Biochemist: The target is a stress-response A/B barrel domain-containing protein from Mycobacteriales, possibly just one domain of it.

Target sequence: MPVIHVVTFTFAPDVADEVMADLGAALDDFAPRTGAIRYYHGPDIGVRDGNAHYAVTAVFEGRNAFLDYISDPEHLRLIRDKVAPHLQSRSAVQFDVAPDGFNSPRDAAVFGSAR

Starting nanobody: EVQLVESGGGLVQPGGSLRLSCAASGRADLLLSMAWFRQAPGQEREFVAGIRVANGATLYADSVRGRFTNSRDNSKNTLYLQMNSLRAEDTAVYYCAASHDLLQNRNEYRNNSAYWGQGTLVTVSS

This is the structural model for those sequences.
Amino acid sequence: MPVIHVVTFTFAPDVADEVMADLGAALDDFAPRTGAIRYYHGPDIGVRDGNAHYAVTAVFEGRNAFLDYISDPEHLRLIRDKVAPHLQSRSAVQFDVAPDGFNSPRDAAVFGSAR
Amino acid sequence: EVQLVESGGGLVQPGGSLRLSCAASGRADLLLSMAWFRQAPGQEREFVAGIRVANGATLYADSVRGRFTNSRDNSKNTLYLQMNSLRAEDTAVYYCAASHDLLQNRNEYRNNSAYWGQGTLVTVSS
């Protein structure tokens, strides 16, 4: 059963834009090796006060693919070098999703539900 | 794989001081969180202090705040616990713990620490 992983990062108040750009470049480079079916990341778009600063969201084939991702030494080095020095707090969740369990009419039309 | 080895335990009188060490080896350069726990006979293992490796930020249990100091020598991958003003209730086996995760609170340190040492005994007695 596919797993969606969501994590948000809140950085120190005076974090430079360079930090988030550097993180984004590292995640772009790493993305093909994550084992994720889909791998998205980016800074908060800045339209609401009080949001976290940066997010990663990804779809894995199952729990084992997610567990391989979080224990991967390349991922650990990325977190150590690009996230941990600047991090104030983080929040994360993983949840199971049926393979064709889309809740958007657009996604349902694109991926085609037989029912 | 990470191995943790504690040292520095011993017998000390009330009001005395001890310094515990935890040497980390193996893939210790990827550790992001380290902590001290302790367990007295017949008690559950309890959180003492946690530290984030990257910035040295430390979280203390209320029972030790102001008396214990958690610190780390990054060049040696060694965690220290300076224990001052020791009391009889500080008598316990002290354990070092570590994780590759960014741990934020005492429950995360308890539940998500992947590596544990064998412990070092501290006895506070007259």

Where is the site?

Structural biologist: It runs from target Pro73 to Arg90. Helical positions supply Pro73, Leu76, Arg77, Ile79, Arg80, Val83 and Ala84, loop positions Pro85 and Leu87, and a strand Gln88, Ser89 and Arg90. Both chains are numbered sequentially, with no antibody scheme. All structures and binding effects here are predicted rather than measured.

Biochemist: Each trial mutates the parent, the best design so far. What does Glu108Pro in CDR3 do?

Structural biologist: It is inferior by the score. Binder Glu108 forms a salt bridge with target Arg90, which proline cannot. Binder Asp101 takes up that pairing, but binder Leu102 loses target Ala84. Proline may also constrain the loop unfavorably.

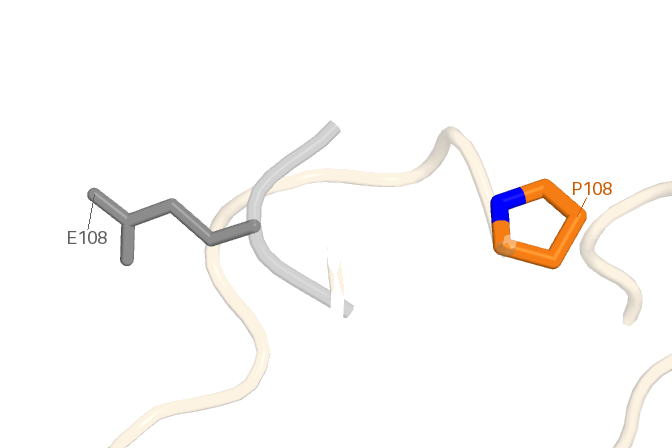
Glu108Pro, with the old binder laid onto the new pose and no target residue near enough to draw; close-ups show old side chains gray, new ones orange and target residues blue. Throughout, dashed lines are the polar contacts of just the one model drawn; the text counts only contacts that most of the models share.

Biochemist: And Arg52Tyr/His100Met/Leu102Trp, across CDR2 and CDR3?

Structural biologist: That is inferior by the score. In the parent, Arg52 hydrogen-bonds to the target's Leu87 backbone, His100 rests on target Leu76, and Leu102 meets target Ile79, Ala84 and Leu87. The variant has no reliable pose, and no single mutation can be blamed.

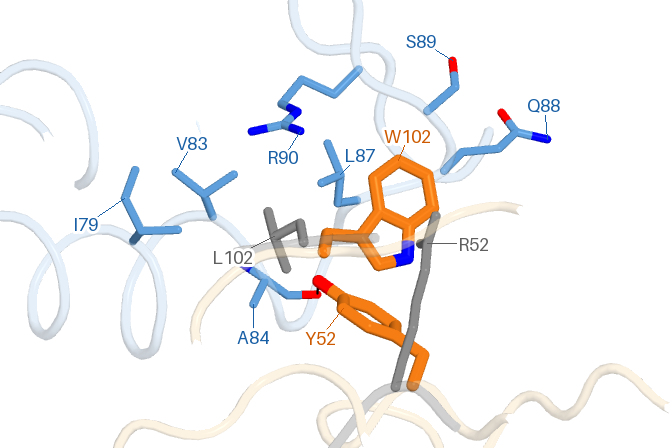
Leu102Trp and Arg52Tyr, with target Ile79, Val83, Ala84 and Leu87 through Arg90.

Biochemist: What about Leu30Tyr/Leu32Phe in CDR1?

Structural biologist: By the score, the pair is inferior. Binder Leu30 lies against target Pro73, Leu76 and Arg77, and Leu32 against target Ile79 and Arg80. Rings may fit this helical surface less well than leucines, though the new placement is too uncertain to tell.

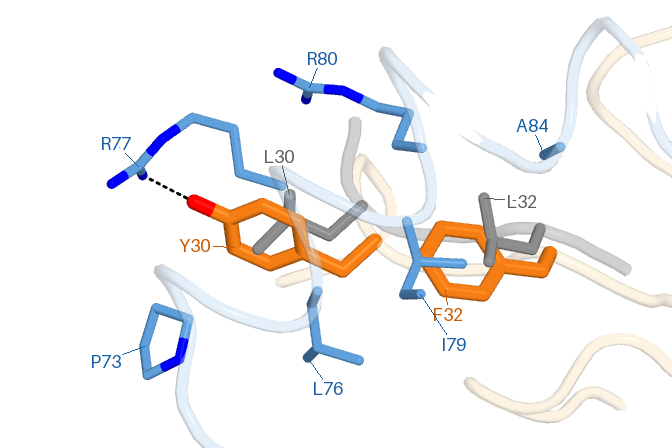
Leu30Tyr/Leu32Phe, with target Pro73, Leu76, Arg77, Ile79 and Arg80.

Biochemist: How does Arg52Phe fare?

Structural biologist: It is about level by the score, so the parent stays. The hydrogen bond to target Leu87 gives way to ring contact with target Ala84. Binder Gln104 gains target Ser89, while binder Leu32 and Leu102 lose target Ile79 and Ala84, respectively. The changes seem to cancel.

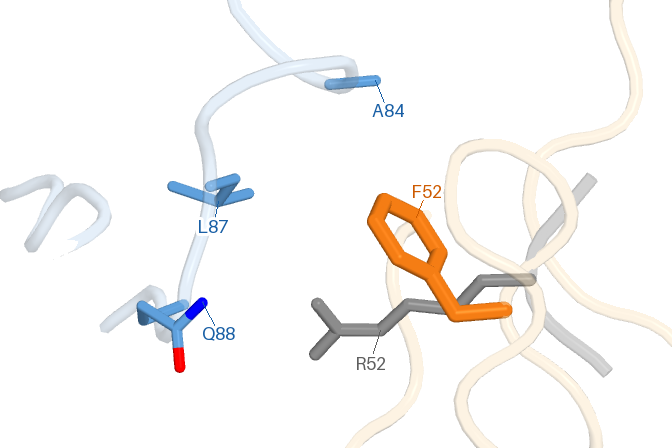
Arg52Phe, with target Ala84, Leu87 and Gln88.

Biochemist: And Asp29Tyr/Gln104Asn, in CDR1 and CDR3?

Structural biologist: Far inferior by the score, with no dependable pose. Binder Asp29 holds target Arg80 through a salt bridge and a backbone hydrogen bond, while Gln104 lies against target Arg90 and bonds to its backbone. Losing the charge or shortening the amide's reach could each matter.

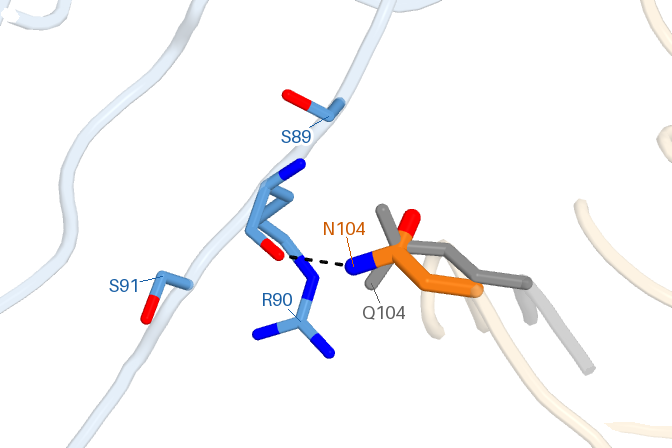
Gln104Asn, with target Ser89, Arg90 and Ser91.

Biochemist: What happens with Arg52Val?

Structural biologist: The score is essentially unchanged, and the parent stands. Valine makes no lasting contact, and binder Leu102 loses target Leu87. However, binder Ala54 and Asn55 reach target Pro85, and Asn55 bonds to the target's Ala84 backbone. The arginine's hydrogen bond again looks dispensable.

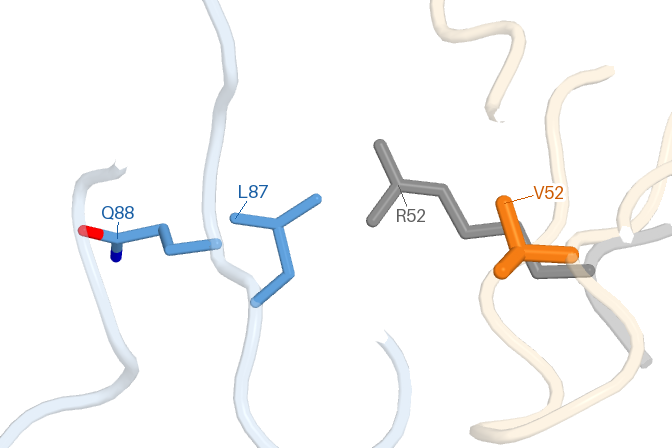
Arg52Val, with target Leu87 and Gln88.

Biochemist: And Arg27Trp/Asp29Glu/Ala54Trp, in CDR1 and CDR2?

Structural biologist: The combination is far inferior by the score. In the parent, Arg27 grazes target Pro73, Asp29 pairs with target Arg80, and Ala54 sits on target Ala84. Glutamate keeps the charge but lengthens the side chain, and both tryptophans add bulk. Without a trustworthy pose, the cause stays open.

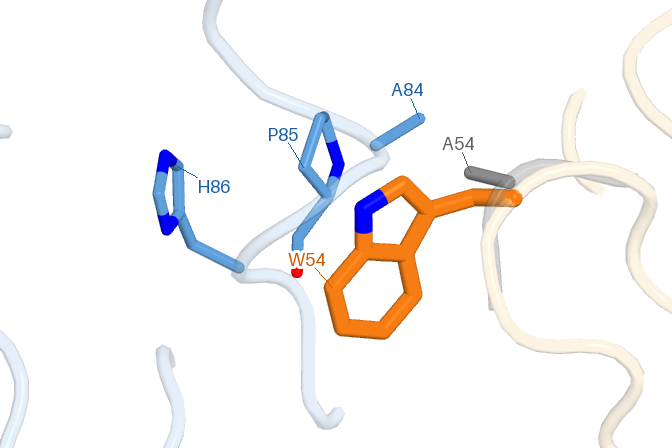
Ala54Trp, with the variant laid onto the earlier design's pose, beside target Ala84, Pro85 and His86.

Biochemist: What does Ala54Arg do alone?

Structural biologist: It is far inferior by the score, and its placement is uncertain. A methyl group against target Ala84 becomes a long, positive side chain. That probably suits a nonpolar patch poorly, especially near target Arg80.

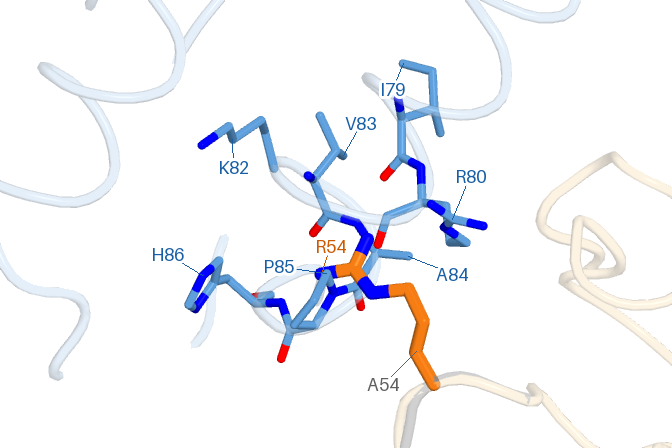
Ala54Arg, with the variant laid onto the earlier design's pose, beside target Ile79, Arg80 and Lys82 through His86.

Biochemist: And Asp29Gln?

Structural biologist: By the score it is far inferior, with no reliable pose. Glutamine can hydrogen-bond but cannot form the salt bridge with target Arg80. This single mutation suggests that aspartate's charge, its short reach, or both are important.

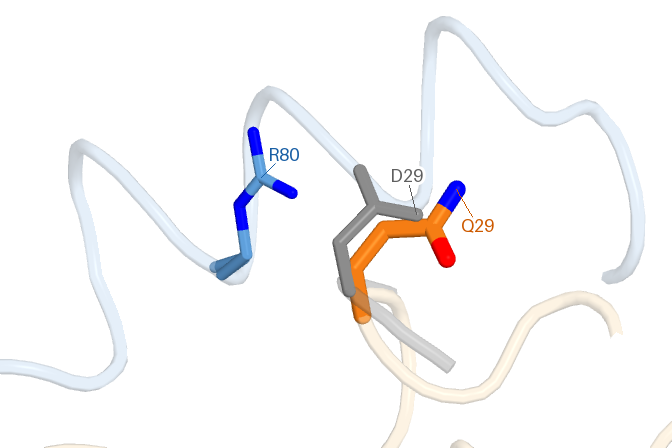
Asp29Gln, with target Arg80.

Biochemist: How about Asp29Gly/Leu30Gly/Leu102Ile?

Structural biologist: This set is far inferior by the score. The glycines remove the side chains facing target Arg80 and Leu76, and may loosen CDR1. Isoleucine changes the shape presented to target Ile79, Ala84 and Leu87, but neither a credible pose nor its separate effect emerges.

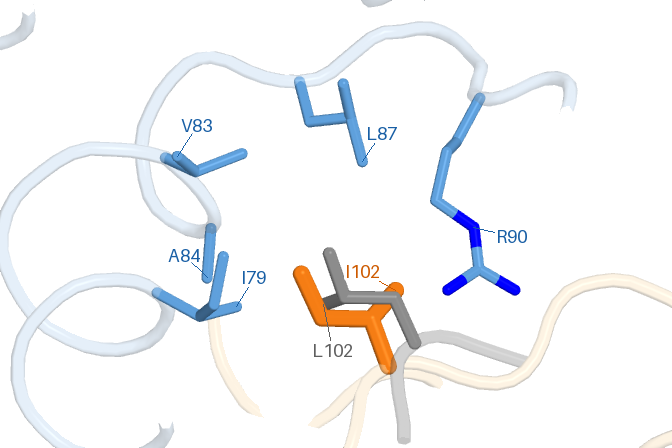
Leu102Ile, with target Ile79, Val83, Ala84, Leu87 and Arg90.

Biochemist: What about Leu102Trp by itself?

Structural biologist: It is superior by the score and becomes the parent. Tryptophan keeps leucine's contacts with target Ala84 and Leu87 and its backbone hydrogen bond to target Arg90. It gives up Ile79 but spreads over the target's Gln88, Ser89 and Arg90, while binder Leu32 shifts from target Ile79 to Ala84. Covering the strand probably helps, although this same mutation was part of an inferior triple earlier.

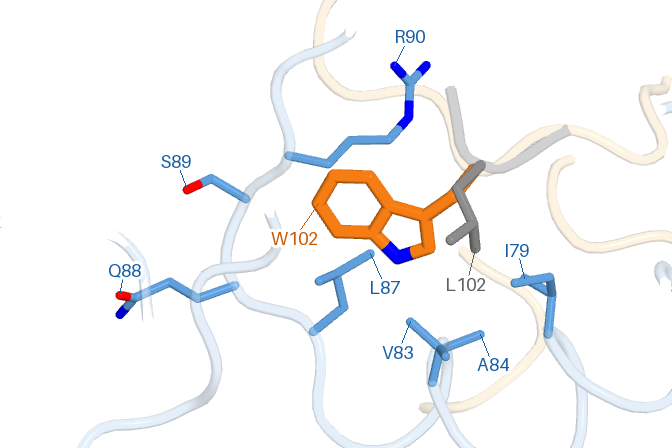
Leu102Trp, with target Ile79, Val83, Ala84 and Leu87 through Arg90.

Biochemist: And Arg52Trp/Ala57Leu/Trp102Phe on that parent?

Structural biologist: Far superior by the score, and all three carry forward. Binder Arg52 has no steady contact in this parent, whereas Trp52 lies on target Leu87 and Gln88. Binder Leu57 brushes Gln88, where alanine had no lasting contact. Phe102 trades target Gln88 and Ser89 for Ile79 and Val83, keeping its other contacts.

Binder Asn55 gains hydrogen bonds to the target's Ala84 and Leu87 backbones and rests on Pro85, while binder Leu32 leaves Ala84. The two aromatics may share the surface well, but no mutation earns the credit alone.

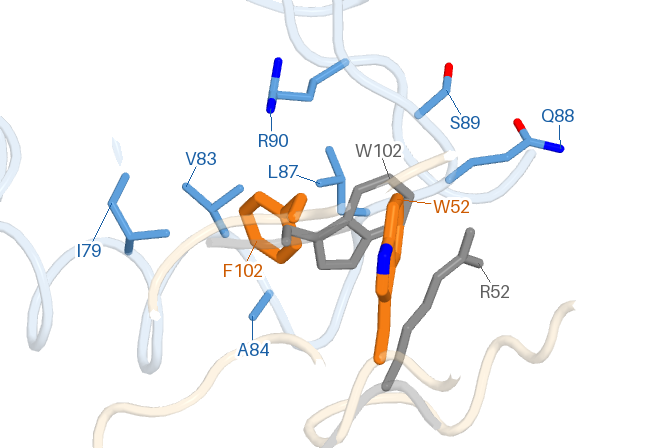
Trp102Phe and Arg52Trp, with target Ile79, Val83, Ala84 and Leu87 through Arg90.

Biochemist: What comes of Ala54Ile/Asn107Arg?

Structural biologist: The pair is superior by the score and makes the new parent. Where alanine touches only target Ala84, isoleucine also reaches Arg80 and Pro85, though binder Leu30 loses a contact with Arg80. CDR3 position 107 makes no steady contact before or after. Better nonpolar filling at 54 is plausible, but Arg107 could help indirectly.

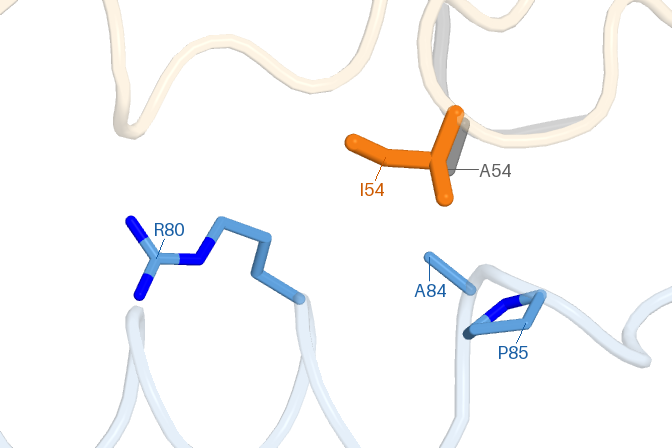
Ala54Ile, with target Arg80, Ala84 and Pro85.

Biochemist: And Arg27Leu/Leu30Phe/Asn55Tyr?

Structural biologist: By the score, that is far inferior. It alters binder Arg27 beside target Pro73, enlarges Leu30 against the helix, and removes the Asn55 amide from beside the target's Ala84 and Leu87 backbones. Lost hydrogen bonds or crowding might explain it, but the pose is too doubtful to say.

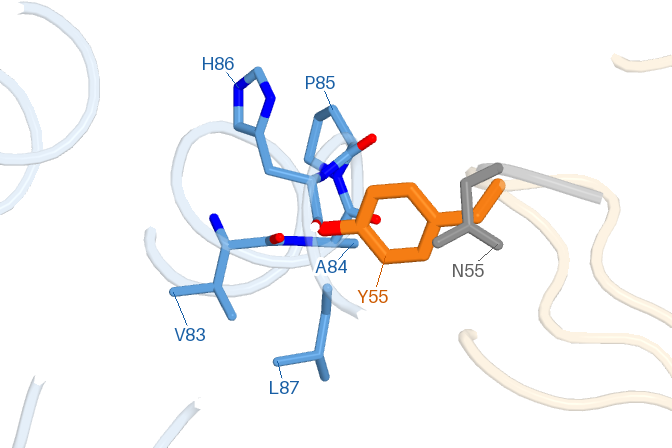
Asn55Tyr, with the variant laid onto the earlier design's pose, beside target Val83 through Leu87.

Biochemist: What does Asp101Ser in CDR3 do?

Structural biologist: It is inferior by the score. In this parent, Asp101 forms a salt bridge with target Arg90, whereas serine holds no steady contact. The lost charge pairing is the likely cost.

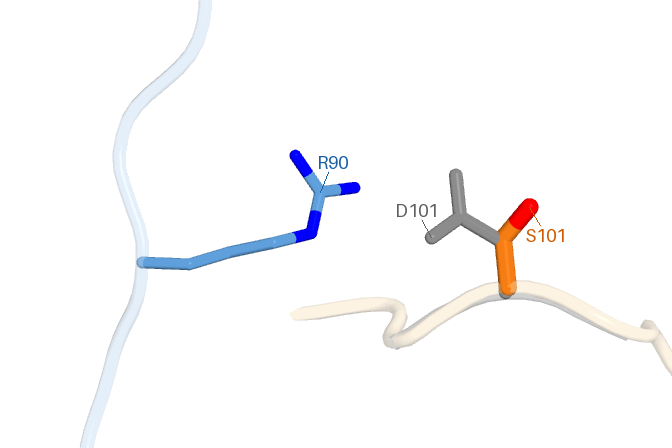
Asp101Ser, with target Arg90.

Biochemist: And Trp52Leu/Ile54Ala?

Structural biologist: The double mutation is far inferior by the score. Leu52 loses tryptophan's contacts with target Leu87 and Gln88, and Ala54 keeps only target Ala84. Binder Asn55 loses its Ala84 bond and Pro85 contact, and Phe102 leaves target Ile79, although Leu30 regains target Arg80. The larger side chains seem jointly to support their neighbors.

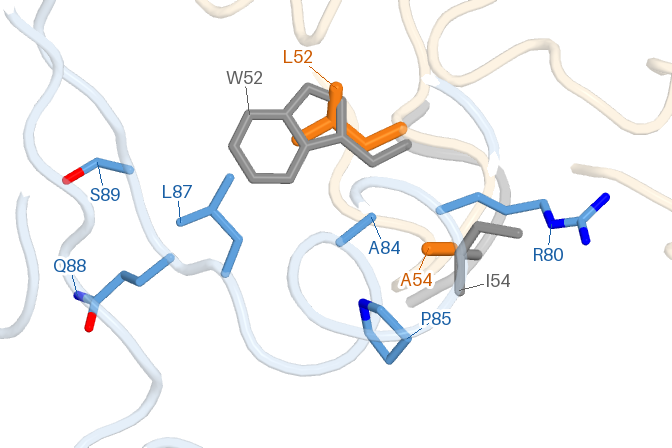
Ile54Ala and Trp52Leu, with target Arg80, Ala84, Pro85 and Leu87 through Ser89.

Biochemist: Which design is best overall?

Structural biologist: The one carrying Arg52Trp/Ala54Ile/Ala57Leu/Leu102Phe/Asn107Arg. It is far superior to the start by the score, and its interface is predicted with confidence.

Final nanobody: EVQLVESGGGLVQPGGSLRLSCAASGRADLLLSMAWFRQAPGQEREFVAGIWVINGLTLYADSVRGRFTNSRDNSKNTLYLQMNSLRAEDTAVYYCAASHDFLQNRREYRNNSAYWGQGTLVTVSS

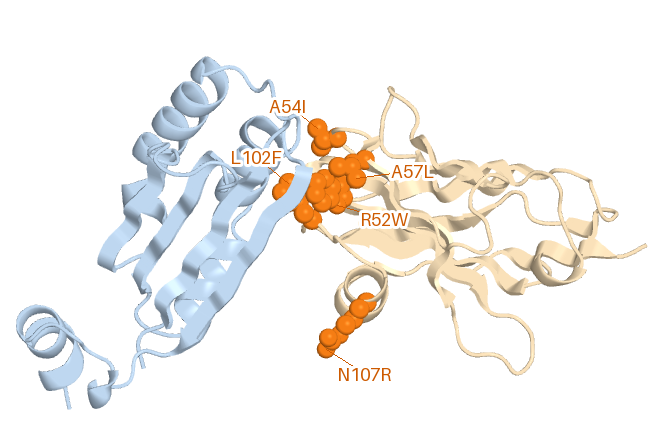
The whole final complex, with the target pale blue, the binder pale orange and side chains that differ from the start as orange spheres.

Biochemist: So what does this target want from a binder?

Structural biologist: The predictions favor acidic partners for two target arginines, with nonpolar packing between them. Binder Asp29 pairs with target Arg80, and Asp101 with target Arg90, whose backbone also bonds to binder Gln104. Binder Leu30, Leu32 and His100 cover the helical surface.

In the middle, they favor an aromatic at binder 102, with Phe102 on target Ile79, Val83, Ala84 and Leu87 alongside Trp52 on Leu87 and Gln88. Branched, nonpolar Ile54 covers target Ala84 and Pro85, and Asn55 bonds to the nearby backbone.

They disfavor replacing either aspartate, putting arginine at 54 or proline at 108, and shrinking 52 and 54 together. Aromatics at 30, 32, 54 and 55 also fare poorly, but only within combinations, so that warning is less certain.